Our target is a bacterial YlxP-like protein: MVIGVLQVRLAIFEAMSLKDKRRVTRSLKDRLARHNVSVAEIDDLDHRQATTLGLAMIANDARFVQGVLMKIVDEIRAYPHASLVDYEIEML

We start from this antibody Fv, with each chain numbered sequentially: VH: QVQLVQSGAEVKKPGASVKVSCKAFGYTFTEHFMHWVRQAPGQGLEWVGWIAPDNGYTRYAQKFQGRVTMTRDTSISTAYMELSRLRSDDTAVYYCARSEGERASRFASWGQGTMVTVSS VL: DIQMTQSPSSVSASVGDRVTIACQASQYIRKRVNWYQQRPGKAPQLLIYAAYKLHSGVPSRFSGSGSGTDFTLTINSLQPEDFATYYCQQHRSFPFTFGGGTKLEIK

Folding the sequences together gives this model.
């Protein structure tokens, strides 16, 4: 059993309120739900223009998990309503 | 090849403000976050905050919120940190440090530091 | 805020010695730790990121380990240029925070 985790920090420059930020966060989480991963906001919950997402995946092959998590990073890069600030992938 | 050159030492009285500059060389200024880190004499390192030079997005450590302003001028590849309402415990060396792209947590390149002395 | 506690605060050692420096986080941070070296009168320099990965150009005598809350920096076969102060830094949560430093002095 292999567990991979991804931490992603995002800036939401156009958000004018916490409500605006949460709309963007929800939209992004809905897009990422198409992957077989667990996703949650893990920090910056009350920050108006920032969020930190944590993602986790369980599978039987570490290269496969790392590949899926990198594909998710690419999808986040392409998301037009948030900017990727930082990410880290860790295999448990 | 990456070089960060900071402005010279400053001596200030309590209640004043200081503005430190950091001019960047050898890379595309707008592609990397700029951090500010300070070090009081004989003490450890303290993160003050960061700026994204492309759009001016900033984030400050809570203890500096309301007293610090970070700005940049992209036409001259220069970042600035202004600290207001100075007090003696703000006496420190202030460093700018660049992170790398989407690895904003790694302070890979540092300026030489700017000593700010706050005394009566 | 996540506190990073370094020990020892200072250590005396000789050229050729092996030194281990510890860093403990107040919360679980997995491997979100960097290590920096600061020579006297100089700015810090990045040594290690992700708890164990060497930054480009860093000699292989430096190594890092740990996960969760407890981390170590090890210097094998100390060289004269290694006498400096070492800092750990967490990047799990804002604000980023540093350990208090460990000063490595020549015996």
């Amino acid at each position: 059993m292999v567990i991979g985790v991804l931490q992603v920090r995002l800036a939401i420059f156009e958000a004018m309120s916490l409500k605006d930020k949460r709309r963007v966060t929800r939209s992004l989480k809905d897009r990422l739900a198409r992957h077989n991963v667990s996703v949650a906001e893990i920090d910056d919950l009350d920050h108006r223009q920032a969020t930190t997402l944590g993602l986790a995946m369980i599978a039987n092959d570490a290269r496969f998990v790392q590949g899926v998590l990198m594909k998710i990073v690419d999808e986040i890069r392409a998301y037009p309503h948030a900017s990727l600030v930082d990410y880290e992938i860790e295999m448990l | 090849q990456v070089q960060l050159v900071q402005s010279g030492a400053e001596v200030k009285k309590p209640g004043a403000s200081v503005k430190v500059s950091c001019k960047a060389f050898g890379y595309t200024f707008t592609e990397h976050f700029m951090h500010w880190v300070r070090q009081a004499p004989g003490q450890g390192l303290e993160w003050v905050g960061w700026i994204a030079p492309d759009n001016g997005y900033t984030r400050y450590a809570q203890k500096f919120q309301g007293r610090v302003t970070m700005t940049r001028d992209t036409s001259i590849s220069t970042a600035y940190m202004e600290l207001s309402r100075l007090r003696s415990d703000d006496t420190a060396v202030y460093y700018c440090a660049r992170s790398e792209g989407e690895r904003a947590s790694r302070f890979a390149s540092w300026g030489q530091g700017t000593m700010v002395t706050v005394s009566s | 805020d996540i506190q990073m506690t370094q020990s020892p605060s200072s250590v005396s050692a000789s050229v050729g010695d092996r030194v281990t420096i510890a860093c403990q986080a107040s919360q679980y941070i997995r491997k979100r730790v960097n290590w920096y070296q600061q020579r006297p009168g100089k700015a810090p320099q990045l040594l290690i990121y992700a708890a164990y990965k060497l930054h480009s150009g860093v000699p292989s005598r430096f190594s890092g380990s740990g996960s969760g809350t407890d981390f170590t920096l090890t210097i094998n076969s100390l060289q004269p240029e290694d006498f400096a102060t070492y800092y750990c830094q967490q990047h799990r949560s804002f604000p980023f925070t540093f350990g208090g430093g460990t000063k490595l002095e020549i015996k």

Every structure and binding outcome here comes from computation, not measurement.

We begin with glycine in place of heavy Phe33, which rests against target Val85, and arginine in place of light Lys31, which grazes target Glu90. In the prediction, the pair seems to hurt binding badly. No reliable pose emerges, but losing the ring may leave Val85 uncovered.

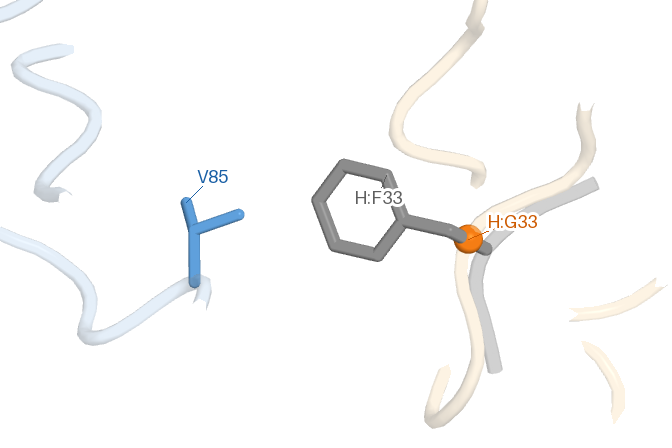
Glycine in place of heavy Phe33, overlaid on the earlier pose near target Val85, with the old side chain gray, the new orange and the target blue. Dashes in these pictures mark polar contacts in a single prediction; some don't hold up in repeat predictions, and the text doesn't count them.

Next come leucine in place of heavy Ala104, which contacts target Val85, and glycine in place of light Arg32, which lies against target Glu88. This variant's affinity is estimated to be far below that of the current lead, still our starting design. Its pose is uncertain; crowding by leucine and the loss of a positive charge are both plausible causes.

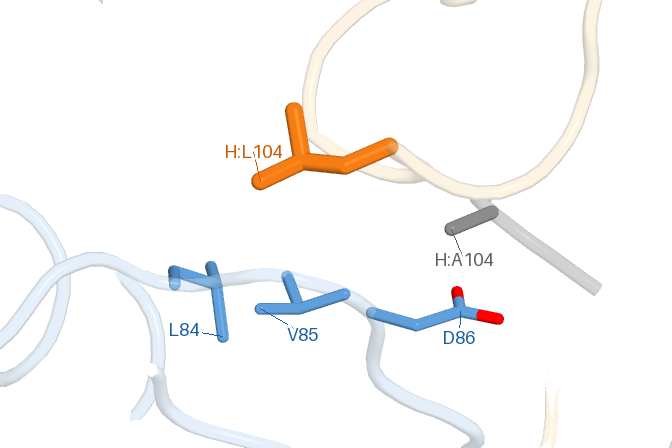
Leucine in place of heavy Ala104, near target Leu84, Val85 and Asp86.

Now take valine in place of heavy Ala104, with lysine in place of light Arg92, whose backbone hydrogen-bonds to target Arg9. These swaps have little effect on predicted binding, so the lead stands. Valine reaches target Asp86 as well as Val85, and lysine keeps the backbone bond, which presumably needs no particular side chain.

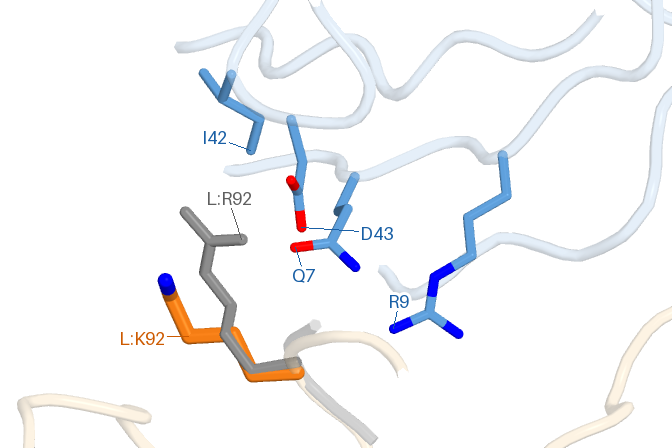
Lysine in place of light Arg92, near target Arg9 and Asp43.

Suppose we put aspartate in place of heavy Glu31, which has no stable contact, and glutamine in place of heavy Arg103, which hydrogen-bonds to target Tyr87, leans on it and forms a salt bridge with Glu88. If we do, binding is expected to weaken. The arginine's contacts may be missed, though there is no dependable pose to check.

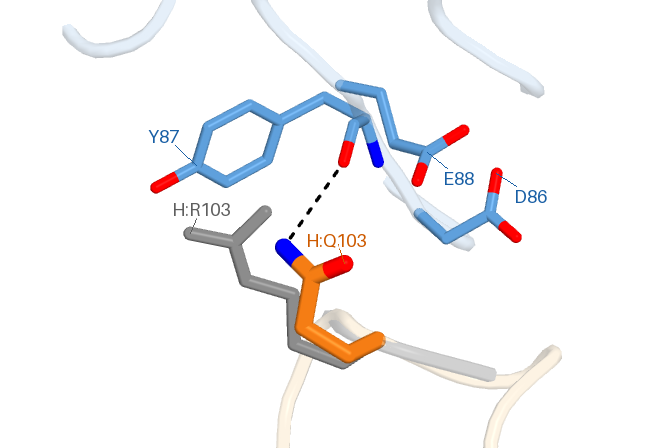
Glutamine in place of heavy Arg103, near target Tyr87 and Glu88.

Consider histidine in place of heavy Arg59, salt-bridged to target Asp44, and tyrosine in place of light Phe96, which brushes target Arg9. This binder is predicted to stick far worse than the current lead. It cannot be placed with confidence, but a shorter, mostly neutral histidine would probably lose the bridge.

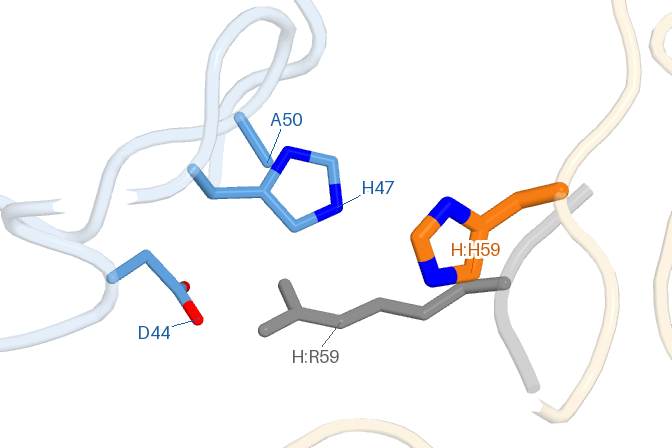
Histidine in place of heavy Arg59, near target Asp44 and His47.

Another variant has threonine in place of heavy Phe33, on target Val85, and lysine in place of heavy Arg103, on target Tyr87 and Glu88. The computed verdict is a weaker hit than the current lead. Keeping the charge is not enough in this pairing, and the unsettled pose cannot tell us which swap costs more.

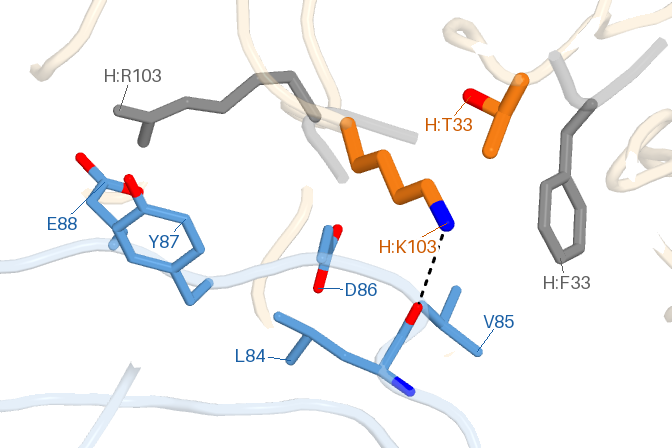
Lysine in place of heavy Arg103 and threonine in place of heavy Phe33, along target Leu84 to Glu88.

Then we have serine in place of heavy Phe33 and histidine in place of heavy Glu102. That glutamate forms a salt bridge with target Arg77, touches Leu84 and pairs backbones with Tyr87. The swaps seem to hurt modelled binding severely, leaving no trustworthy pose. Losing the bridge may matter, as may losing the ring over target Val85, though neither loss is tested alone.

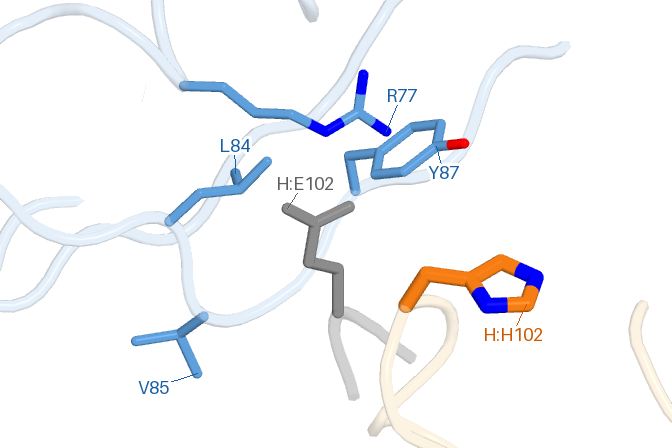
Histidine in place of heavy Glu102, overlaid on the earlier pose near target Arg77 and Tyr87.

Staying in the heavy CDR3 loop, we try arginine in place of Gly101, which skims target Val85, and valine in place of Ala104, which sits against it. Affinity is estimated to be higher than the current lead's, and both swaps carry forward. Valine again reaches target Asp86. Heavy Glu102 gains a backbone bond with target Val85, while heavy Arg103 loses its bond to the backbone of target Tyr87. The new arginine has no lasting contact, so the benefit may come from a reshaped loop.

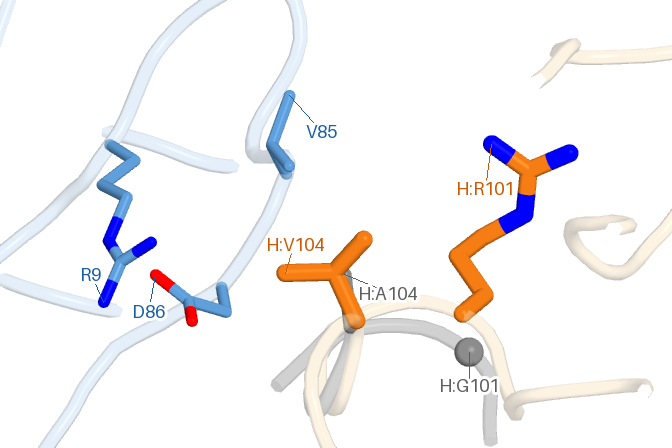
Valine in place of heavy Ala104 and arginine in place of heavy Gly101, near target Val85 and Asp86.

In heavy CDR2, take isoleucine in place of Ala52, which has no regular partner, and phenylalanine in place of Tyr57, which covers target Ala11, Phe13 and Gln49. The pair improves predicted binding and joins the lead. Phenylalanine keeps those contacts, and isoleucine just reaches target Ala11, Ser83 and Val85. Heavy Asn55 gains a hydrogen bond to target Ser83, while light Ser93 loses one to target Asp43. A greasier surface probably suits this largely nonpolar patch.

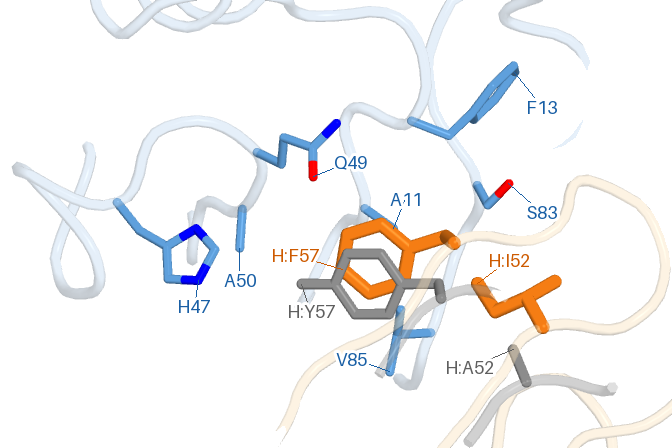
Phenylalanine in place of heavy Tyr57 and isoleucine in place of heavy Ala52, near target Ala11, Phe13 and Val85.

What about glutamine in place of heavy Ser99, which holds nothing steadily, and glycine in place of heavy Arg103, by now only grazing target Val85 and Asp86? If these go in, binding is expected to improve, so we keep both. Glutamine hydrogen-bonds to the backbone of target Val85, and glycine pairs backbones with target Tyr87. Heavy Arg59 trades target Asp44 for His47, heavy Trp50 leaves target Val85, and heavy Arg101 settles against target Arg77 despite their like charges. Glycine's flexibility may let the loop lie along the target strand, as glutamine or lysine there might not.

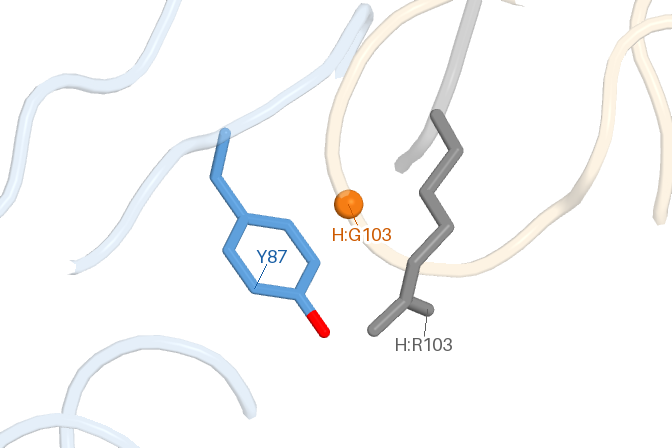
Glycine in place of heavy Arg103, near target Tyr87, with the old binder overlaid on the new pose.

Now come isoleucine in place of heavy Gly103, that partner of target Tyr87, and tyrosine in place of light Arg30, salt-bridged to target Glu88 and Glu90. This binder is predicted to stick much worse than the current lead. Isoleucine merely brushes target Asp86, tyrosine merely brushes target Gln7, and heavy Gln99 loses its bond. Giving up both backbone and charge pairing likely explains the drop.

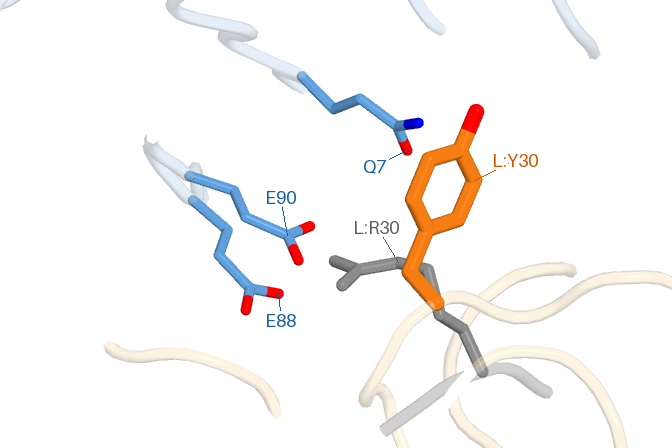
Tyrosine in place of light Arg30, near target Gln7, Glu88 and Glu90.

Next is glutamate in place of heavy Arg101, against target Arg77, with lysine in place of light Arg92, which now bridges to target Asp43 besides bonding to Arg9. The prediction is a far weaker hit than the current lead. Glutamate hardly reaches Arg77, despite the opposite charge, and lysine keeps only the backbone bond. Lysine seemed tolerable earlier, perhaps because there was then no bridge to lose.

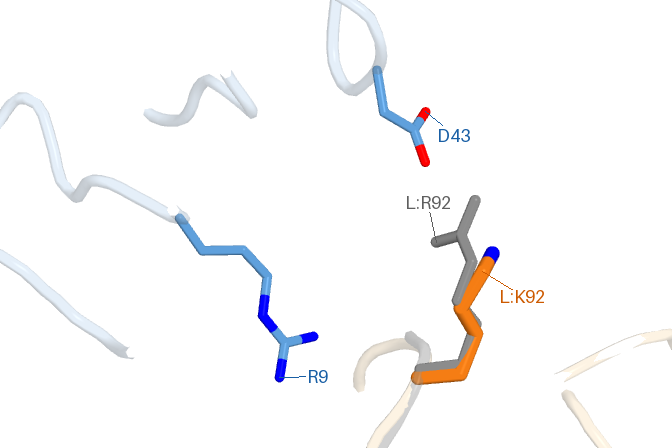
Lysine in place of light Arg92, near target Arg9 and Asp43.

Take valine in place of heavy Gly103 and arginine in place of heavy Val104. Both old residues pair backbones with target Tyr87, and Val104 also touches target Glu88. The swaps seem to hurt computed binding greatly. Arginine forms a salt bridge with Glu88, but the bonds to Tyr87 vanish, as does heavy Gln99's bond. An added charge pair apparently cannot make up for the backbone fit.

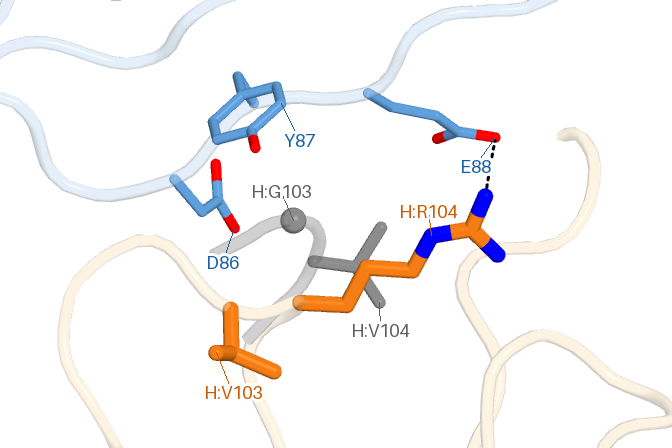
Arginine in place of heavy Val104 and valine in place of heavy Gly103, near target Asp86, Tyr87 and Glu88.

We turn to leucine in place of heavy Trp50, which skims target Ala11, and aspartate in place of heavy Glu102, bonded to target Arg77 and Tyr87. Affinity is estimated to be lower than the current lead's. Leucine finds no stable contact, and aspartate scarcely reaches either partner, suggesting that length matters as well as charge.

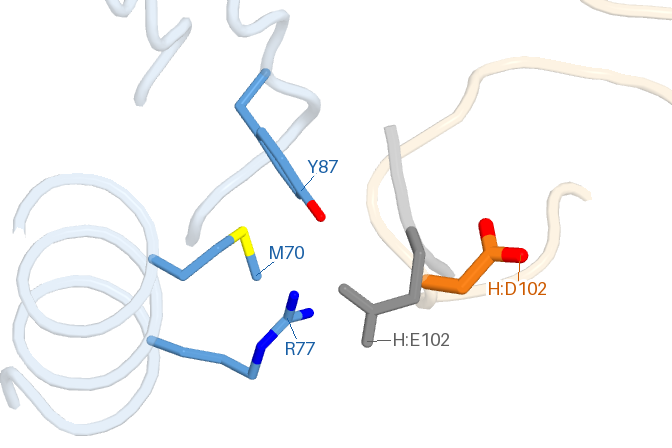
Aspartate in place of heavy Glu102, near target Met70, Arg77 and Tyr87.

Consider tyrosine in place of heavy Phe57, on target Ala11, Phe13 and Gln49, with glutamine in place of heavy Arg59, hydrogen-bonded to target His47. The pair weakens predicted binding. Tyrosine keeps the ring's contacts while glutamine loses hold of the target, which points toward the missing arginine, although the added hydroxyl could contribute.

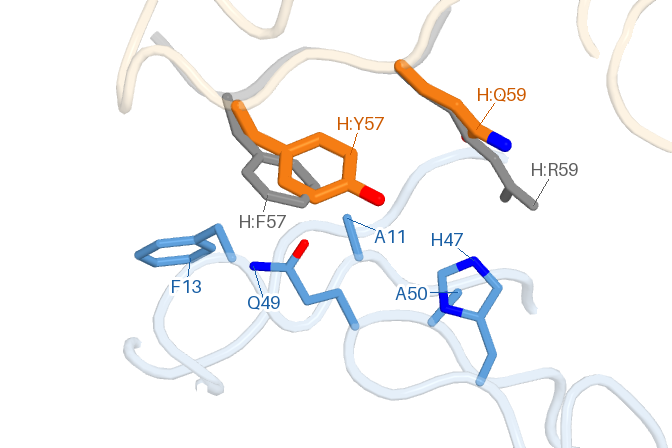
Tyrosine in place of heavy Phe57 and glutamine in place of heavy Arg59, near target Phe13, His47 and Gln49.

Suppose we put glutamine in place of heavy Arg101, against target Arg77, and aspartate in place of light Phe96, at the fringe of target Arg9. If we do, binding is expected to weaken. Aspartate gains a salt bridge with Arg9, but glutamine only grazes Arg77. Light Arg92 also loses its backbone bond to target Arg9, and heavy Ser105 a hydrogen bond to target Asp86. These losses seem to outweigh the new bridge.

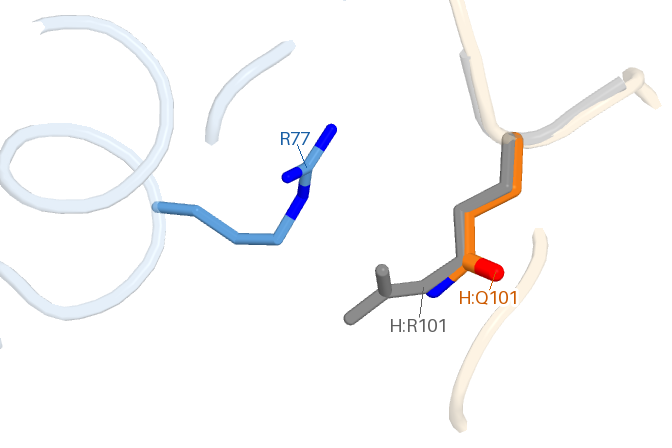
Glutamine in place of heavy Arg101, near target Arg77.

The best design overall therefore carries heavy Ile52, Phe57, Gln99, Arg101, Gly103 and Val104, with the light chain unchanged. It is predicted to bind far better than the start, through a confidently modelled interface.

Here is its sequence: VH: QVQLVQSGAEVKKPGASVKVSCKAFGYTFTEHFMHWVRQAPGQGLEWVGWIIPDNGFTRYAQKFQGRVTMTRDTSISTAYMELSRLRSDDTAVYYCARQEREGVSRFASWGQGTMVTVSS VL: DIQMTQSPSSVSASVGDRVTIACQASQYIRKRVNWYQQRPGKAPQLLIYAAYKLHSGVPSRFSGSGSGTDFTLTINSLQPEDFATYYCQQHRSFPFTFGGGTKLEIK

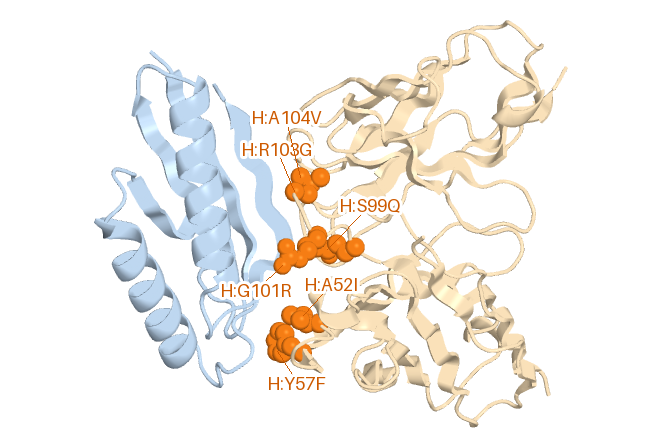
The final complex, with the target pale blue, the binder pale orange and the changed side chains as orange spheres.

So what does this target want? The predictions favor a heavy CDR3 that hydrogen-bonds along the target strand from Val85 to Tyr87, using glutamine at 99, flexible glycine at 103, compact valine at 104 and serine at 105. Beside these, heavy Arg101 and Glu102 have the length to reach target Arg77. They also favor aromatic cover, from heavy Phe33 on target Val85 and heavy Phe57 on target Ala11 and Phe13, with nonpolar heavy Ile52 nearby. Arginines serve the polar sites: light 30, 32 and 92 between them meet target Glu88, Glu90 and Asp43, and heavy 59 reaches target His47.

Because the swaps come in pairs, each preference remains an inference. With that caution, the predictions argue against shrinking heavy Phe33 or Glu102, putting a branched side chain at heavy 103, removing those arginines, or gaining a salt bridge at the cost of backbone hydrogen bonds.